The target is a single-stranded DNA-binding protein from Flavobacteriaceae, possibly just one domain of it. The site is mostly β-strand, with a few adjoining loop residues, and the binder is a 90-residue minibinder. All structures and binding outcomes here are computed, and none comes from an assay.

Target sequence: MGNTPEITNLESSKKVARLSLATNDHYRNQKGESVQDTQWHSLVAWNKQAELIENYVPKGKEIAIEGKLISRSYEDKEGNKRYVTEILVSEILLLGSKD

Starting binder: GLTLRISIYEEIDEDSGNLRFDANIELRDDNGDVILIILMPSSGPSSRNRREFRLMMEFISDLQRLADSGTVSESAVRRLFRRFVRRVRQ

The two are predicted to dock like this:
Amino acid sequence: MGNTPEITNLESSKKVARLSLATNDHYRNQKGESVQDTQWHSLVAWNKQAELIENYVPKGKEIAIEGKLISRSYEDKEGNKRYVTEILVSEILLLGSKD
Amino acid sequence: GLTLRISIYEEIDEDSGNLRFDANIELRDDNGDVILIILMPSSGPSSRNRREFRLMMEFISDLQRLADSGTVSESAVRRLFRRFVRRVRQ
């Protein structure tokens, strides 16, 4: 389940959508016990894909995505350089159709 | 060369009896860095999503064959995913 997408319209008709997507990871710990771990991914989509998200991807909508990992940096309020990893979306599929 | 990592998560929801299914695919280079990622969180088969699930399983099978071929490329992985997307949209 993801958060509500955040849509920003930029100059020159550019549009960006940012949203979170949860996936589950499954592994065995040192005792051989199965463990489920939820991973959150920060997604960024531009223009055509951002419009698709804005129009058809409300909070909780199931989607599949294809993308590439990108890194960006910023300086926090304390002057420290911080790095974030995001997925730059190249393809989106809406899942859970109405029958 | 490039390596495909395919992670499958399956769980039966005790309350509903439905299968919960997630698939995460990573294409990695020789350093282990992920250069392409496909995330497919999905509920499992049911009367309403059985076609989607079957197509998803066929896609995963195609990826496994691609990995076994030893000729994995970014374009090949993207073509398989795009084919899956087109088939679901039909």

The binder's third strand pairs with the target's backbone at Ile65 and Gly67, with two helices alongside. Mutations are always in the binder, and each variant is built from and compared with the best design so far.

The Phe81Gln variant probably binds much less strongly. Phe81, on the second helix, lies against target Ala64, Ile65, Glu66 and Glu91. With glutamine, no reliable complex is predicted, which suggests that a polar amide cannot replace the broad ring.

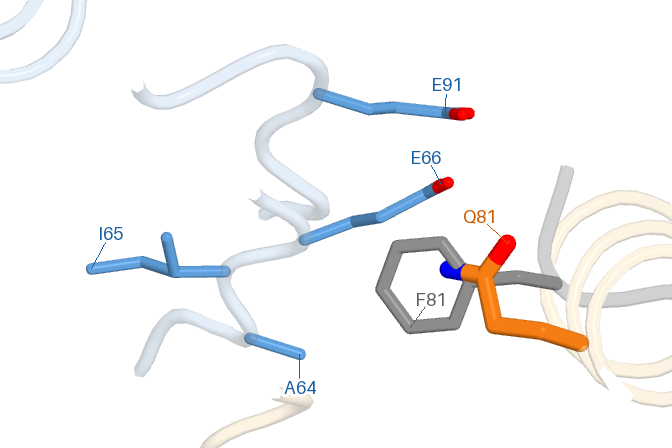
Phe81Gln near target Ala64, Ile65, Glu66 and Glu91, with the old side chain gray, the new one orange and target residues blue. Only one of the repeated predictions is pictured each time, with dashes for its possible hydrogen bonds; the description keeps to bonds found in a majority of the models.

With Phe81Thr, predicted association deteriorates. Threonine touches and hydrogen-bonds to target Glu66 but loses the ring's other partners, and binder Arg89 loses its salt bridge to target Glu91. The new bond apparently cannot repay the lost coverage.

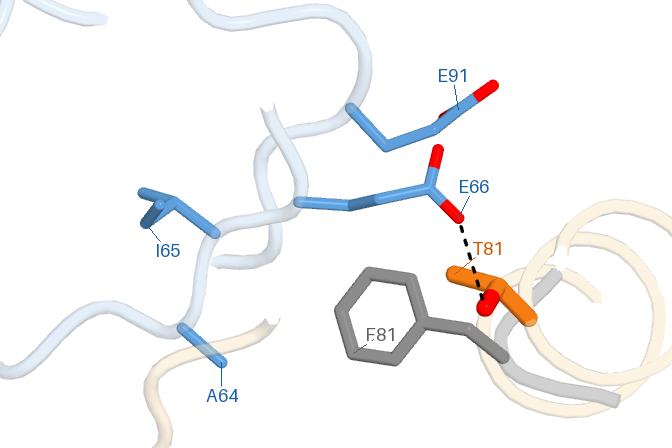
Phe81Thr with target Ala64, Ile65, Glu66 and Glu91.

For Glu52Ser plus Phe81Pro, the predicted direction of binding is sharply downward, with no dependable pose. Glu52, on the first helix, normally rests on target Leu95 and hydrogen-bonds to the backbone of Gly96 and Ser97. Serine may be too short for that, while proline removes the ring and may distort the second helix. Their effects cannot be separated.

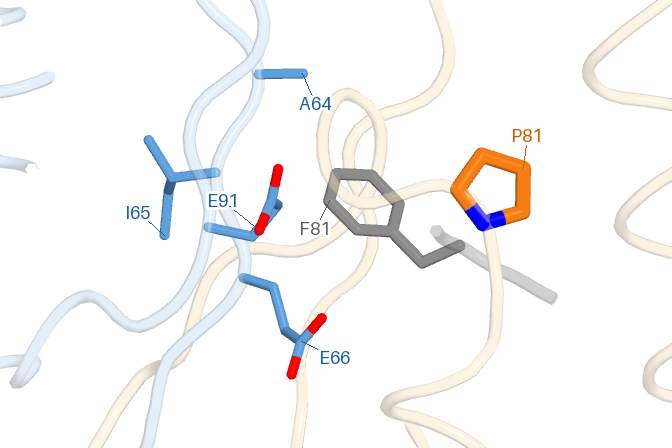
Phe81Pro overlaid on the earlier design's pose, with target Ala64, Ile65, Glu66 and Glu91.

The Phe81Leu variant probably binds far more weakly, and no convincing complex emerges. Leucine is hydrophobic too, so I infer that the ring's size and flat shape matter here.

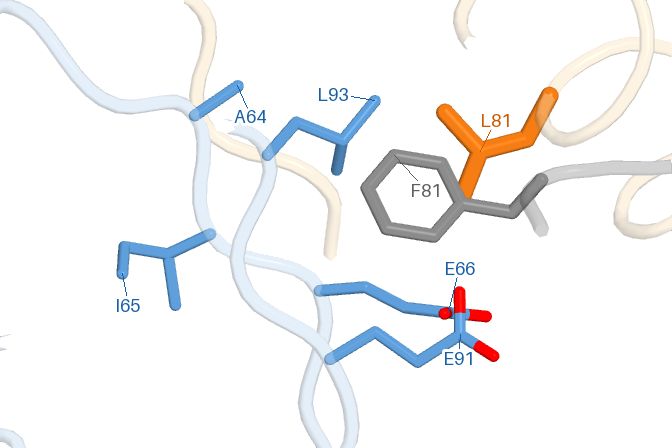
Phe81Leu with target Ala64, Ile65, Glu66, Glu91 and Leu93.

With Leu39Met, modelled association falls off badly. Leu39, on the third strand, nestles among target Leu21, Thr23, His41 and Ile65, and pairs with the Ile65 backbone. Methionine gives no settled pose, perhaps because its longer, unbranched chain fits that space poorly.

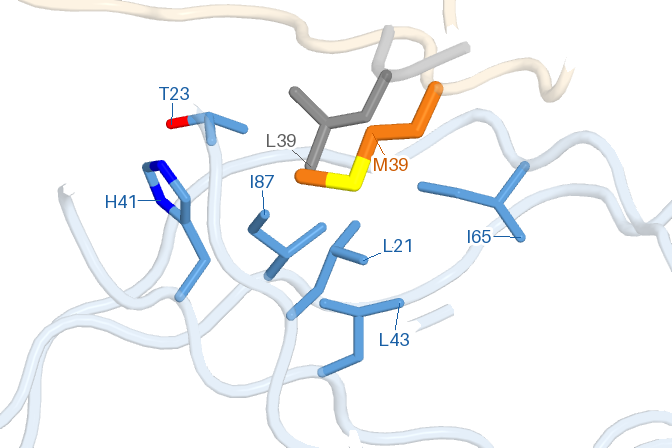
Leu39Met with target Leu21, Thr23, His41, Leu43, Ile65 and Ile87.

Phe84Trp moves predicted binding downward. Phe84, on the second helix, touches target Leu93, and tryptophan reaches Ala64 and Leu95 as well. However, binder Met40 loses its contact with Ala64, so the larger ring may be crowding a neighbor.

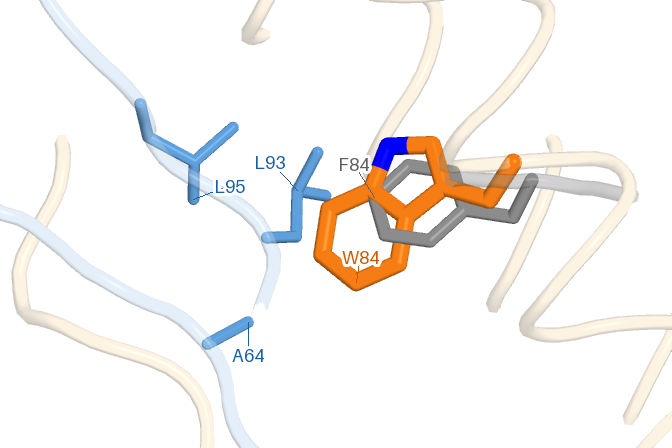
Phe84Trp with target Ala64, Leu93 and Leu95.

The Leu39Lys variant probably binds much less strongly, and its placement is uncertain. Lysine, like methionine, lacks leucine's branching, and it would also bring a charge up against target Leu21 and Ile65.

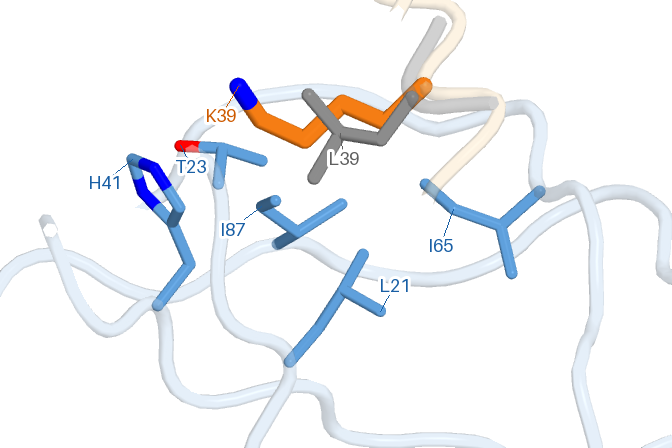
Leu39Lys with target Leu21, Thr23, His41, Ile65 and Ile87.

With Met40Asp, predicted association deteriorates severely, leaving no reliable pose. Met40, on the third strand, covers target Ala64. A short, charged side chain is presumably a poor partner for that methyl group.

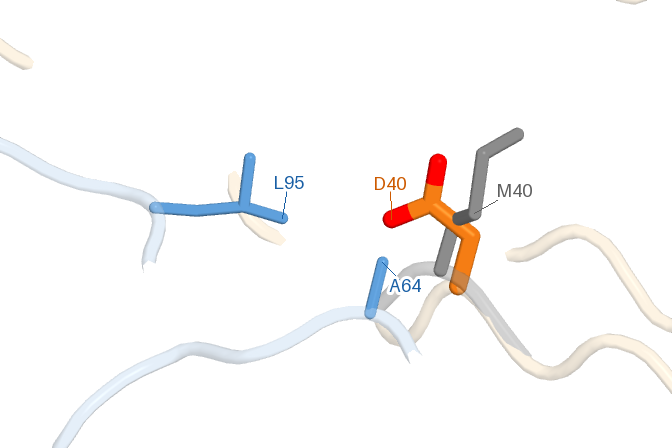
Met40Asp with target Ala64 and Leu95.

For Ser42Asn, the predicted direction is upward, and this becomes the best design so far. Both residues only graze target Glu62 from the third strand. Binder Leu39 even loses contact with target Leu21 and Thr23, so the contacts do not explain the gain.

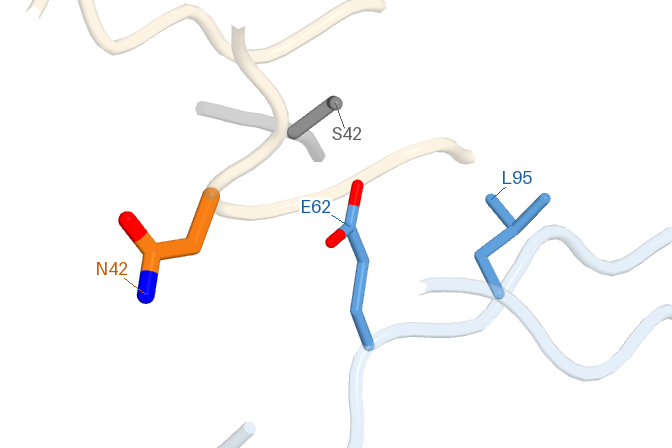
Ser42Asn with target Glu62 and Leu95.

The Val88Leu variant probably binds far less strongly. Val88, on the second helix, sits against target Leu93. Leucine yields no trustworthy complex, possibly because there is no room for its extra length.

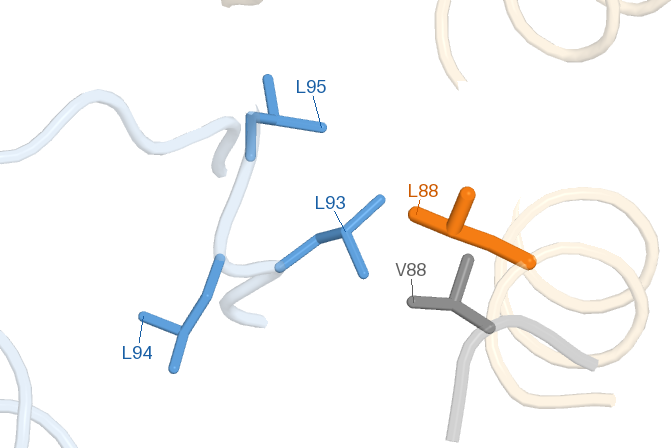
Val88Leu with target Leu93, Leu94 and Leu95.

With Ile8Thr, modelled association improves, and the mutation is kept alongside Ser42Asn. Neither residue at this first-strand position makes lasting contact with the target. Binder Val88 gains a contact with target Leu95, hinting at an indirect shift in fit.

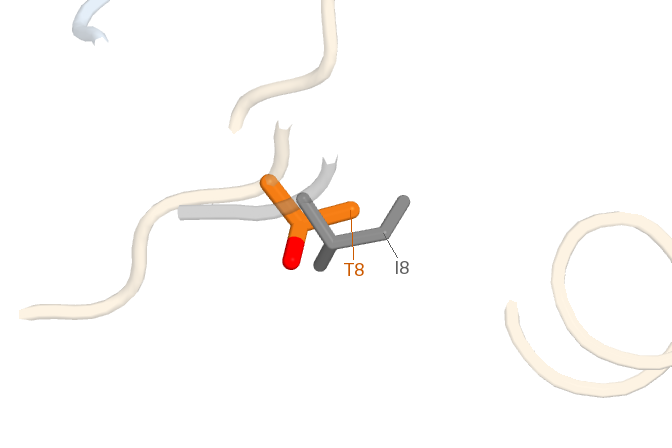
Ile8Thr, with no target residue near enough to draw.

Met40Glu sends predicted binding downward. Glutamate still reaches target Ala64, but binder Val88 loses its Leu95 contact. Both acidic replacements fare worse than methionine, suggesting a preference for a nonpolar side chain.

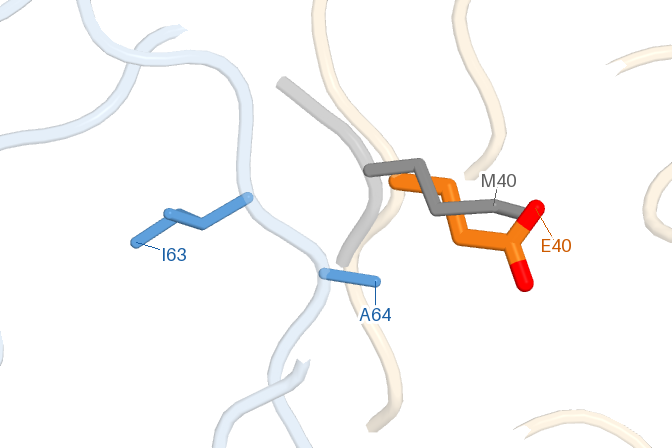
Met40Glu with target Ile63 and Ala64.

The Pro41Val variant probably binds about as strongly, and is not kept. Valine preserves the third strand's contact with target Leu21 and, having the backbone NH that proline lacks, adds a hydrogen bond to the Ile63 backbone. Binder Asn49 and Glu52 lose hydrogen bonds to target Ser97, which may offset that.

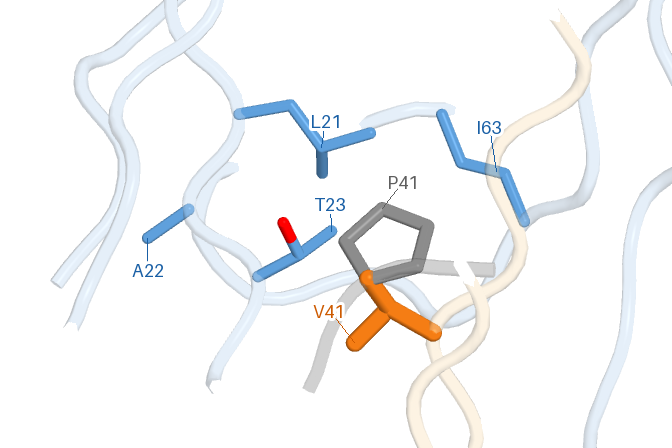
Pro41Val with target Leu21, Ala22, Thr23 and Ile63.

With Phe84Ile, predicted association holds, and the best design so far stays unchanged. Isoleucine still meets target Leu93, so an aromatic ring seems unnecessary here.

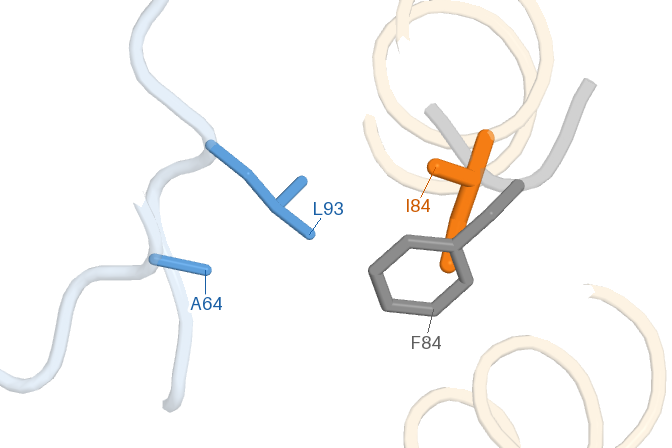
Phe84Ile with target Ala64 and Leu93.

For Pro41Val plus Asn49Val, the predicted direction is upward, and both are carried forward. Val41 again bonds to the target's Ile63 backbone and touches Leu21, now with Met1 too. On the first helix, Val49 trades asparagine's hydrogen bond to the target's Ser97 backbone for contact with Gly96. Since Pro41Val alone is neutral, Asn49Val appears to make the difference, though it may need its partner.

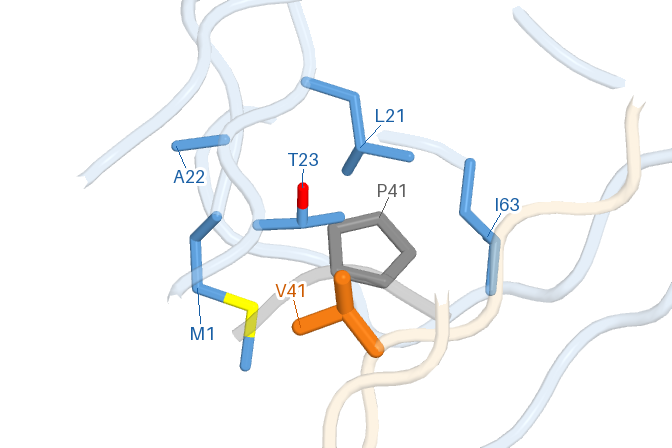
Pro41Val with target Met1, Leu21, Ala22, Thr23 and Ile63.

The Leu36Ala plus Val41Asp variant probably binds much less strongly. On the third strand, Ala36 gives up leucine's contact with target Glu66 and only brushes Gly67 and Lys68. Asp41 keeps the backbone bond to target Ile63 but loses Met1 and Leu21. Strand pairing apparently cannot make up for lost side-chain packing, though either mutation could be responsible.

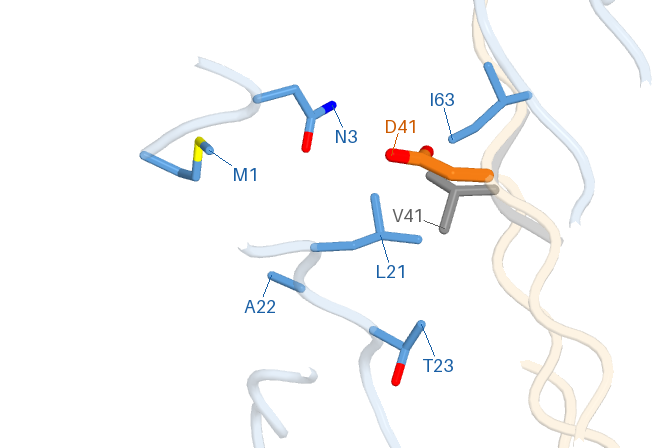
Val41Asp with target Met1, Asn3, Leu21, Ala22, Thr23 and Ile63.

The best design overall carries Ile8Thr, Pro41Val, Ser42Asn and Asn49Val. It is predicted to bind far better than the start, with a confidently modelled interface.

Final binder: GLTLRISTYEEIDEDSGNLRFDANIELRDDNGDVILIILMVNSGPSSRVRREFRLMMEFISDLQRLADSGTVSESAVRRLFRRFVRRVRQ

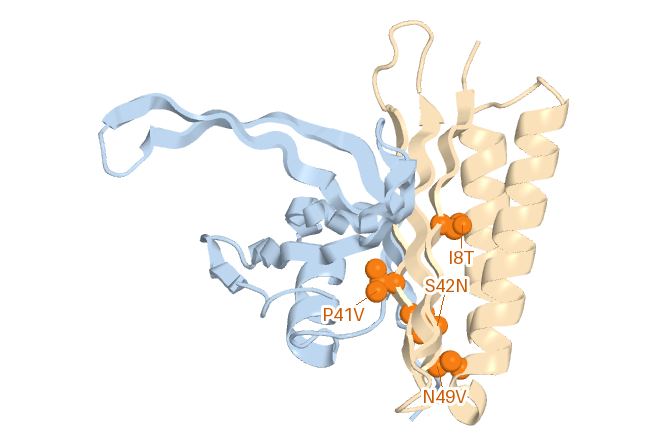
The final complex, with the target pale blue, the binder pale orange and side chains that differ from the start as orange spheres.

For this target, the predictions favor a binder strand whose residues 37, 39 and 41 pair with target Gly67, Ile65 and Ile63, backed by closely fitting nonpolar side chains. In the binder, that means leucine at 39, methionine at 40 and phenylalanine at 81. Against target Leu93, they favor phenylalanine or isoleucine at 84 and valine at 88. Valines at 41 and 49 help as a pair, while Thr8 and Asn42 help for reasons that remain unclear.

The changes they disfavor are charges at 39 or 40, methionine at 39, loss of the ring at 81, and extra bulk at 84 or 88. Shortening Leu36 while making 41 acidic also fares badly. More contacts alone do not ensure better predicted binding.